Nanobody edits at a surface of NirD

A loop proline, whose ring offers a small nonpolar surface, lay beneath the first two binding loops of a nanobody designed against NirD, the small subunit of Glutamicibacter nitrite reductase. All structures and binding outcomes described here were computed, not measured.

Target sequence: MSTQIEEDTSEATLSLEPLCRSAELERGWGEALWLETTQLALFRTEEDAFFATSHHCPTSGAKVMARGILGDTVVDGDSVATVACPLHKEVYRLDTGECLNADSLPLPVQRLMEIEGQLWMEQIK

Starting nanobody: QVQLQESGGGLVQAGGSLRLSCAASGSIFIYSLWTWYRQAPGKQREWVATMFSNGSTKYASSVEGRFTLSRDNAKNTVYLQMNSLKPEDTAVYYCNLHDVKGDYWGQGTQVTVSS

Here is the predicted structure of the unmutated complex.
Amino acid sequence: MSTQIEEDTSEATLSLEPLCRSAELERGWGEALWLETTQLALFRTEEDAFFATSHHCPTSGAKVMARGILGDTVVDGDSVATVACPLHKEVYRLDTGECLNADSLPLPVQRLMEIEGQLWMEQIK
Amino acid sequence: QVQLQESGGGLVQAGGSLRLSCAASGSIFIYSLWTWYRQAPGKQREWVATMFSNGSTKYASSVEGRFTLSRDNAKNTVYLQMNSLKPEDTAVYYCNLHDVKGDYWGQGTQVTVSS
């Protein structure tokens, strides 16, 4: 059951940045996407949830996260999608970026919106 | 570009309180991670506290129970409320904003706790 995330939109302006078509992403895999001067890692889960992360592994700085291993775990009774760094096996929650199995800096993550086959990133302006 | 401005540092006696602010200018993504670090002279930079994208918070054991993060989304500002300050809390405190596109740092604000 999805829960609407309530933002304080009365004083901030939300905008959407287009990324790519959802059909460009294979279920269960990640892809690197070049955006301006940086690369993002985009993931499509088997359940058709979509996430962006930094492409840099927080521990090493290497541009490897698009090759990360998708998974899931249970946190407080809820299933949570995860991605593991392919080099050092740190496991990050895709909803928060928190590392679950090591003292690592968090991985920057963002859930994407899919609207009519287009993926969007939300931002506050 | 995102720019960060810390404020609220200063000199305080042990047992006192300060509130640090970190204000972001420019567009930010709503899933950004806000982190405070500190660096005392001659020491490595150490993690203090993080606000995760869902609003949850995590603190270093040395400050837990004494420091509290909060956020004002309308002002794109994160606050670090520091209570029961000790001389060992003396450091330059840095704000970090990290989103999927970039890693942004403030210039730091000095906190000095006298005994």

Numbering is sequential along each chain and follows no antibody scheme. Each trial edited the best design so far, and its edits were discarded unless stated otherwise.

Trial 1 made S27H and K58R. Binder Ser27, in CDR1, had grazed target Gln123 to Lys125, and Lys58, in CDR2, had formed a salt bridge with target Glu98. The predicted verdict was reduced binding. His27 rested against target Lys125 and Arg58 kept the bridge, so the contacts did not explain the decline.

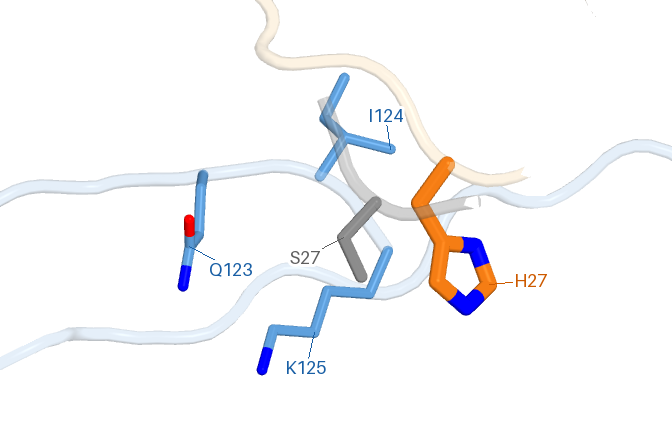
S27H is shown near target Gln123, Ile124 and Lys125, with the old side chain gray, the new one orange and target residues blue. Each close-up shows one of several predicted models, with close polar atoms joined by dashes; some don't hold up in repeat predictions, and the text doesn't count them.

Trial 2 combined I28K and H98W. Binder Ile28 had shared a backbone hydrogen bond with target Ile124, and His98, in CDR3, had touched target Pro108. The variant was predicted to bind far more loosely than the best design so far. It could not be placed reliably, perhaps because of the added charge or bulk.

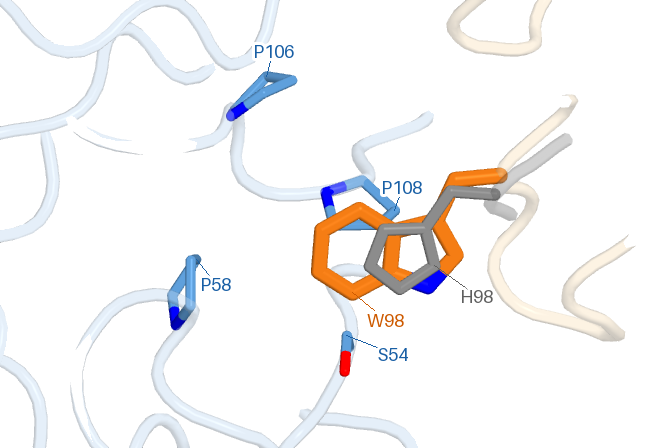
H98W is shown near target Pro106 and Pro108.

Trial 3 made Y31D and L33I in CDR1, where Tyr31 had touched target Gln110 and Leu33 target Pro106. The binder ranked above the best design so far in predicted binding, and both edits were kept. Asp31 added hydrogen bonds to target Gln110 and Arg111 and a salt bridge with Arg111, while Ile33 stayed on Pro106. Charge pairing plausibly helped, although neither edit was tested alone.

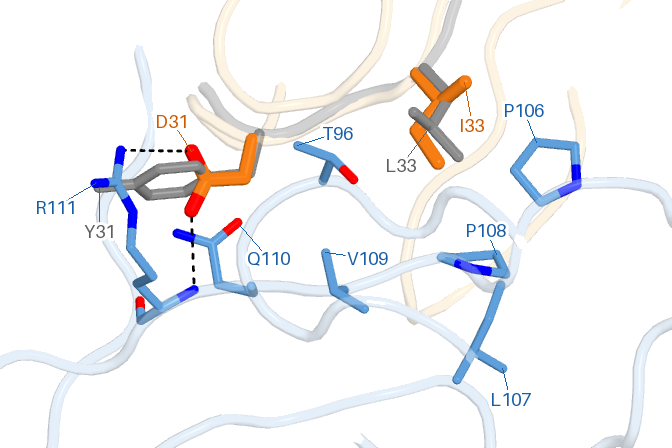
Y31D and L33I are shown near target Pro106, Gln110 and Arg111.

Trial 4 introduced I30V, N54D and K101L. Binder Ile30 had lain against target Glu122 and Ile124, and Asn54 against target Thr96. Lys101, in CDR3, had bridged to target Glu17 and Glu36 while touching Leu35 and Thr38. The computed verdict was improved binding, and all three edits were carried forward. Val30 additionally reached target Gln123, Asp54 stayed on Thr96, and Leu101 traded the salt bridges for contact with target Leu40. Leucine may have suited this largely nonpolar patch, but its contribution was not isolated.

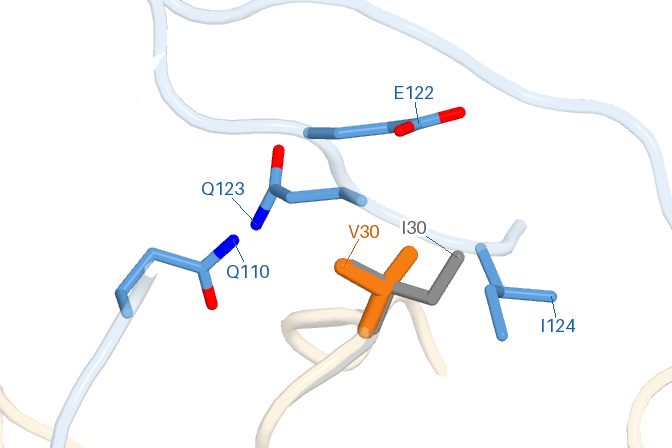
I30V is shown near target Glu122, Gln123 and Ile124.

Trial 5 made D31Y, F52Y and H98K. Binder Asp31 had engaged target Gln110 and Arg111, Phe52 had covered target Thr96, Glu98 and Pro106, and His98 had met target Pro108. Modelled binding was looser. Tyr52 added target Gly97 and Lys98 stayed on Pro108, but Tyr31 only leaned on Gln110. Losing the aspartate's polar bonds was one possible cause.

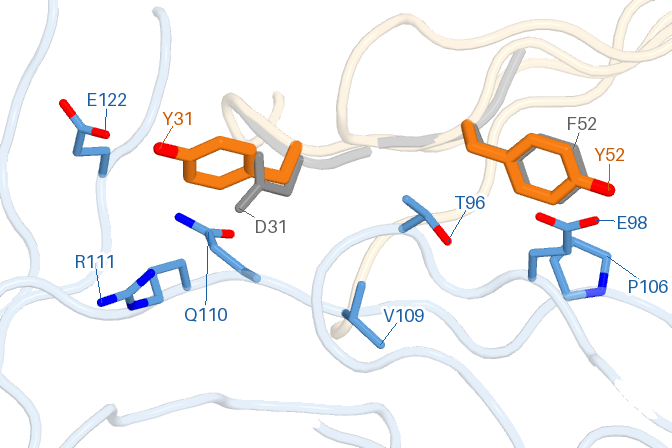
F52Y and D31Y are shown near target Thr96, Glu98, Gln110 and Arg111.

Trial 6 paired S53L with L101F. Binder Ser53 had hydrogen-bonded to the backbone of target Thr96, and Leu101 had touched target Leu35, Thr38 and Leu40. The prediction ranked this binder below the best design so far. Phe101 kept the same partners, while Leu53 reached target Asp95 and Val109 but lacked serine's side-chain hydrogen bond. The extra packing may not have repaid that loss.

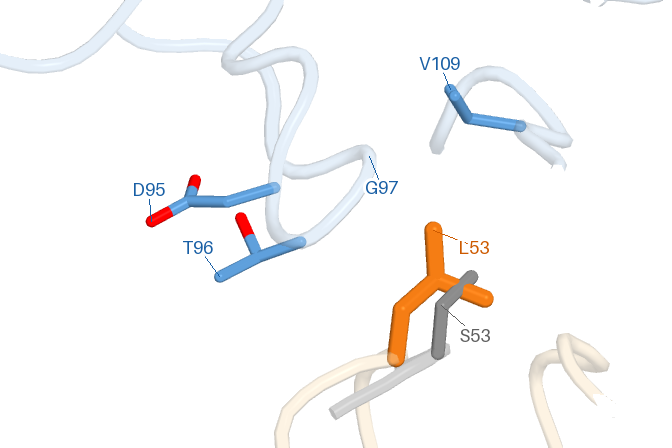
S53L is shown near target Asp95, Thr96 and Val109.

Trial 7 made D31Y and D99W. Binder Asp31 had bonded to target Gln110 and Arg111, whereas Asp99, in CDR3, had only brushed target Pro108. The predicted verdict was greatly reduced binding. Tyr31 again lost Arg111, Trp99 found no new partner, and framework Asn73 and Asn76 let go of target Ile124. Lost polar bonds and unproductive bulk may both have contributed.

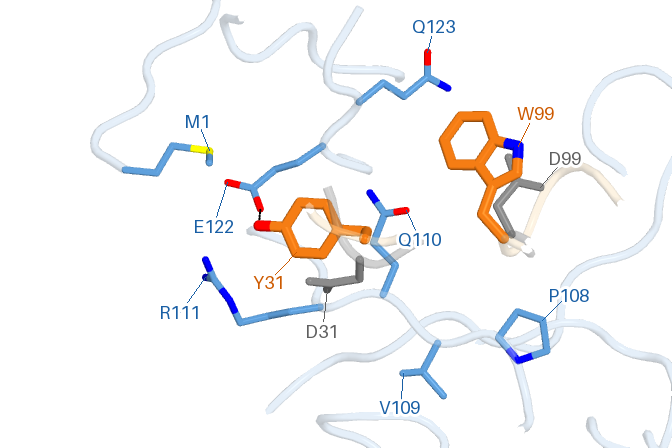
D31Y and D99W are shown near target Pro108, Gln110 and Arg111.

Trial 8 combined G26A and L101E. Binder Gly26 had skimmed target Ile124 and Lys125, and Leu101 had occupied the target's Leu35 patch. Binding was computed to be far looser. Ala26 made no lasting contact, and Glu101 merely grazed target Thr38. A carboxylate was probably ill suited to leucine neighbours and the nearby target Glu17.

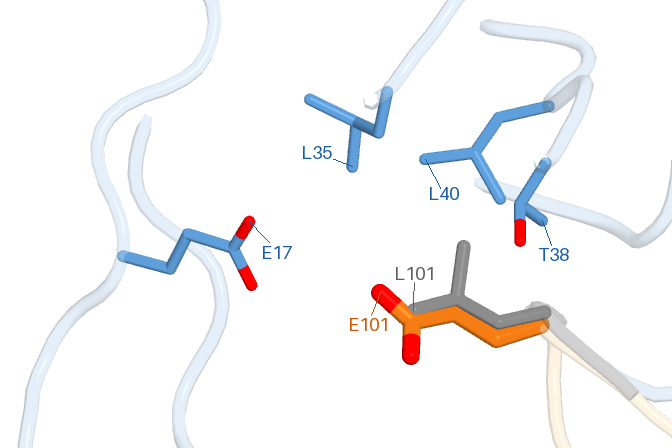
L101E is shown near target Glu17, Leu35, Thr38 and Leu40.

Trial 9 made F29P and S53T. Binder Phe29 had lain on target Gln110, Met121 and Gln123, and Ser53 had bonded to target Thr96. The binder was predicted to rank above the best design so far, and both edits were retained. The pose shifted: Pro29 met target Leu14 and Ile124, binder Val2 and Ser27 engaged target Ala12, and Thr53 hydrogen-bonded to the backbone of target Asp95 and Thr96. Binder Ile28 lost its bond to Ile124. Proline may have stiffened CDR1 in a useful shape while threonine preserved a hydroxyl, though their effects were not separated.

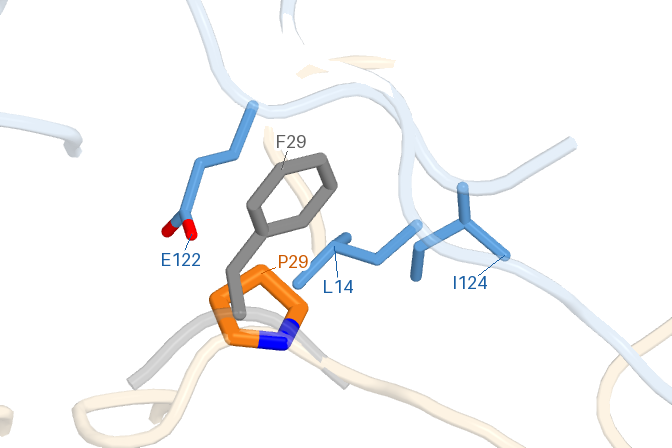
F29P is shown near target Leu14 and Ile124, with the old binder laid onto the new pose.

Trial 10 introduced I33L and K58S. Binder Ile33 had touched target Pro106, and Lys58 had by now paired with target Asp103. The modelled verdict was sharply reduced binding. Leu33 kept Pro106, but Ser58 scarcely reached target Glu98, and the binder shifted, losing target Ala12 as framework Trp47 met target Asp103 to Leu105. The missing salt bridge may have steadied the earlier pose.

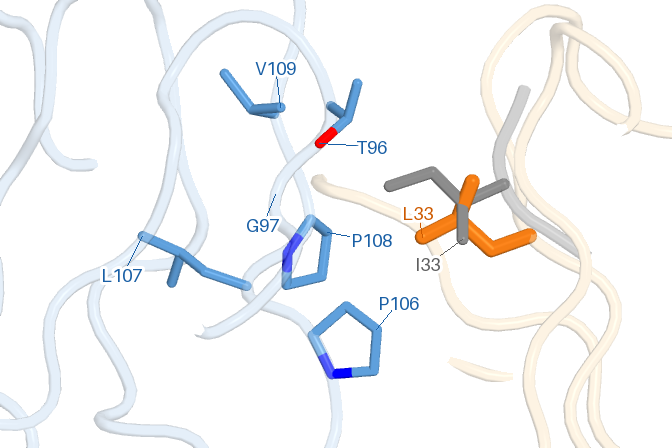
I33L is shown near target Pro106, Leu107 and Pro108.

Trial 11 made S56H, K58F and D103L. Binder Ser56 had lacked a steady partner, Lys58 had bridged to target Asp103, and the binder's own Asp103 had brushed target Pro108. Predicted binding was much looser. No dependable pose emerged, leaving removal of the lysine's charge as only a tentative explanation.

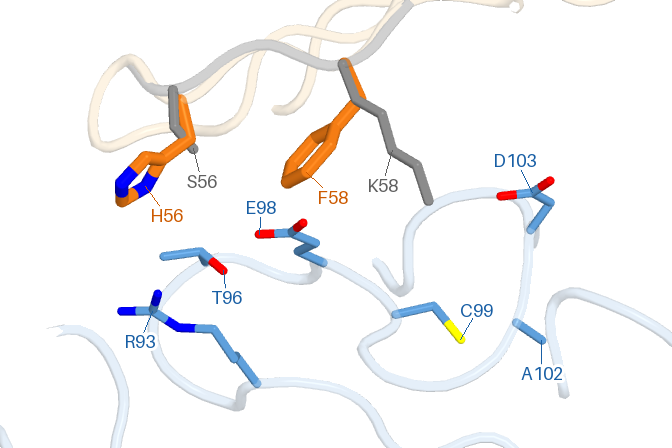
K58F and S56H are shown on the earlier design's pose, near target Thr96, Glu98 and Asp103.

Trial 12 combined P29F and T53N. Binder Pro29 had touched target Leu14 and Ile124, and binder Thr53 had bonded to target Asp95 and Thr96. The variant ranked below the best design so far in computed binding. Phe29 returned to target Gln110, Met121 and Gln123 as the binder moved off Ala12. Asn53 kept the bond to Asp95 but not to Thr96. The return toward the older CDR1 arrangement may have been the cost.

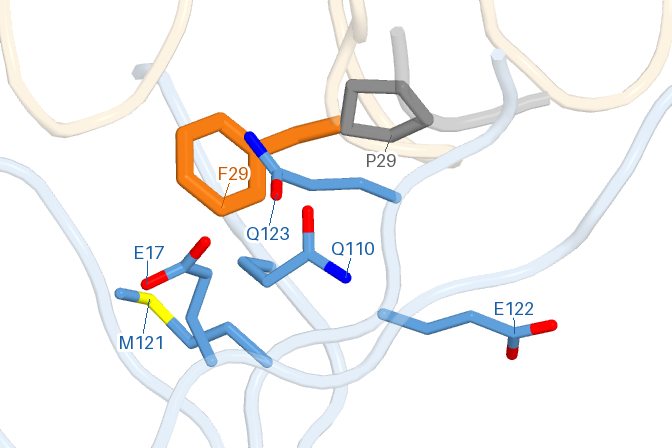
P29F is shown near target Gln110, Met121 and Gln123, with the old binder laid onto the new pose.

Trial 13 made S27L, F52K and V100S. Binder Ser27 had run along target Ala12 to Leu14, Phe52 had covered target Thr96 to Glu98 and Pro106, and Val100 had touched target Thr53, Pro108 and Val109. The predicted verdict was much weaker binding. The pose was uncertain, but polar side chains at 52 and 100 plausibly undermined nonpolar packing.

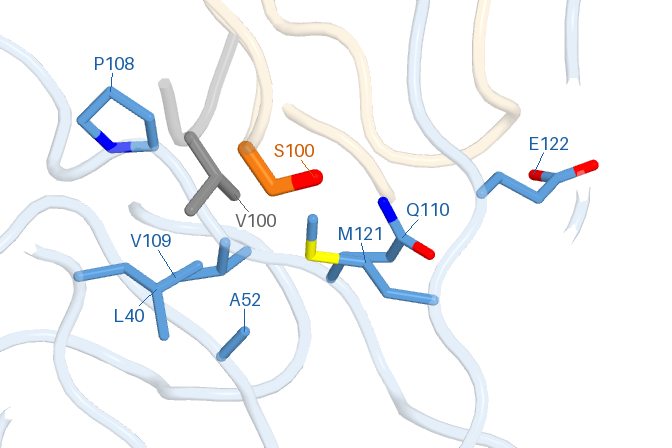
V100S is shown on the earlier design's pose, near target Leu40, Pro108 and Val109.

Trial 14 introduced S27H, I33V and T50L. Binder Ser27 had shared a backbone hydrogen bond with target Ala12, while Ile33 and Thr50 had both touched target Pro106. The variant was expected to bind far more loosely. Val33 and Leu50 stayed on Pro106, but His27 lay against target Leu14 and Ile124 without the Ala12 bond, and binder Pro29 lost Leu14. The larger histidine may have disturbed the seating of CDR1.

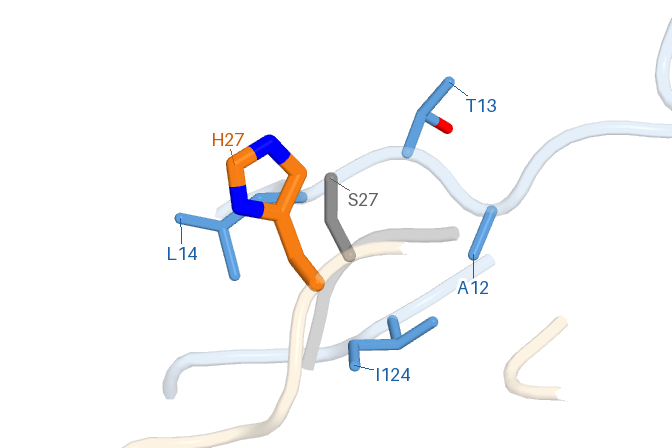
S27H is shown near target Ala12, Thr13, Leu14 and Ile124.

Trial 15 paired K58P with L101G. Binder Lys58 had bridged to target Asp103, and Leu101 had nestled among target Leu35, Leu40, Met121 and Gln123. The prediction ranked the binder far below the best design so far. No trustworthy placement was found, possibly because a salt bridge and a nonpolar anchor were removed together.

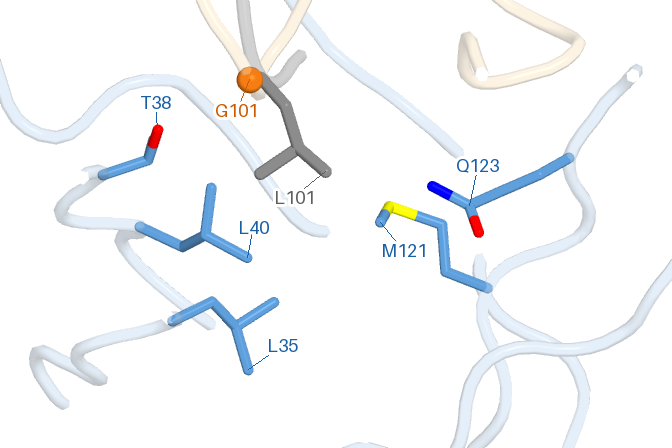
L101G is shown near target Leu35, Leu40, Met121 and Gln123.

Trial 16 made F52D, D99S and V100T. Binder Phe52 had covered target Thr96 to Glu98 and Pro106, Asp99 had touched target Ile124, and Val100 had met target Thr53, Pro108 and Val109. The computed verdict was greatly reduced binding. New contacts could not be assigned confidently. Lost nonpolar surface and a negative charge beside target Glu98 were plausible causes.

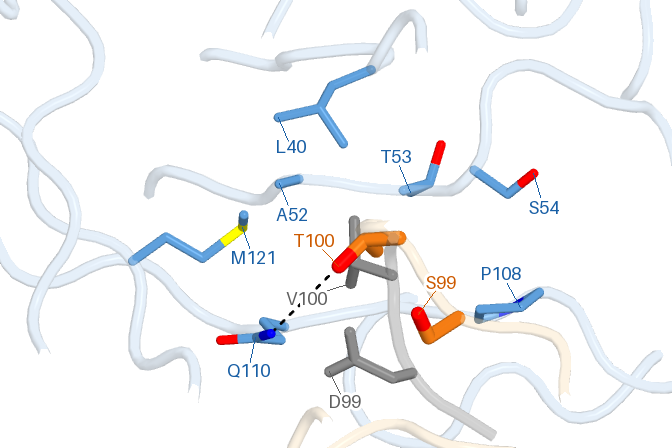
V100T and D99S are shown near target Thr53, Pro108 and Met121.

The best design overall came from trial 9 and carried F29P, I30V, Y31D, L33I, S53T, N54D and K101L. It was predicted to bind far better than the starting nanobody, with a confidently modelled interface.

Final nanobody: QVQLQESGGGLVQAGGSLRLSCAASGSIPVDSIWTWYRQAPGKQREWVATMFTDGSTKYASSVEGRFTLSRDNAKNTVYLQMNSLKPEDTAVYYCNLHDVLGDYWGQGTQVTVSS

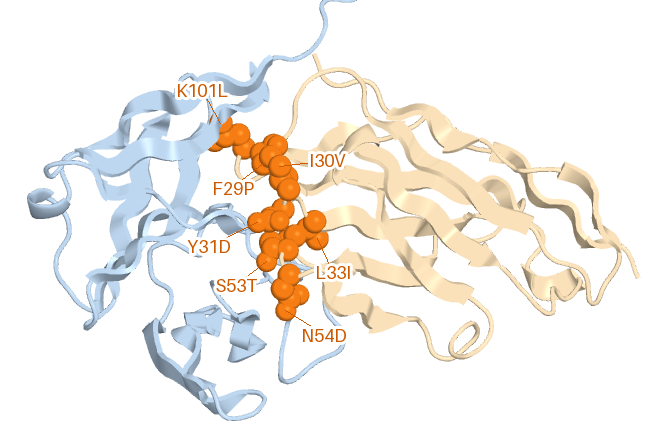
The final complex is shown with the target pale blue, the binder pale orange and the side chains that differ from the start as orange spheres.

The predictions favored nonpolar packing around the target's prolines, with binder Ile33 and Phe52 on Pro106, Val100 on Pro108, and the ring of His98 spanning both. They also favored leucine at binder position 101 against target Leu35, Leu40 and Met121, a small hydroxyl side chain at 53 for the target backbone at Asp95 and Thr96, and lysine at 58 opposite a target carboxylate. In CDR1, compact Ser27 and Pro29 suited target Ala12, Leu14 and Ile124. Binder Asp31 appeared useful in the earlier pose but was not among the final contacts.

The predictions argued against polar or charged replacements at binder positions 52 and 100, glutamate or glycine at 101, larger residues at 27 and 53, and replacing Lys58. Because every trial combined edits, each of these preferences remained an inference.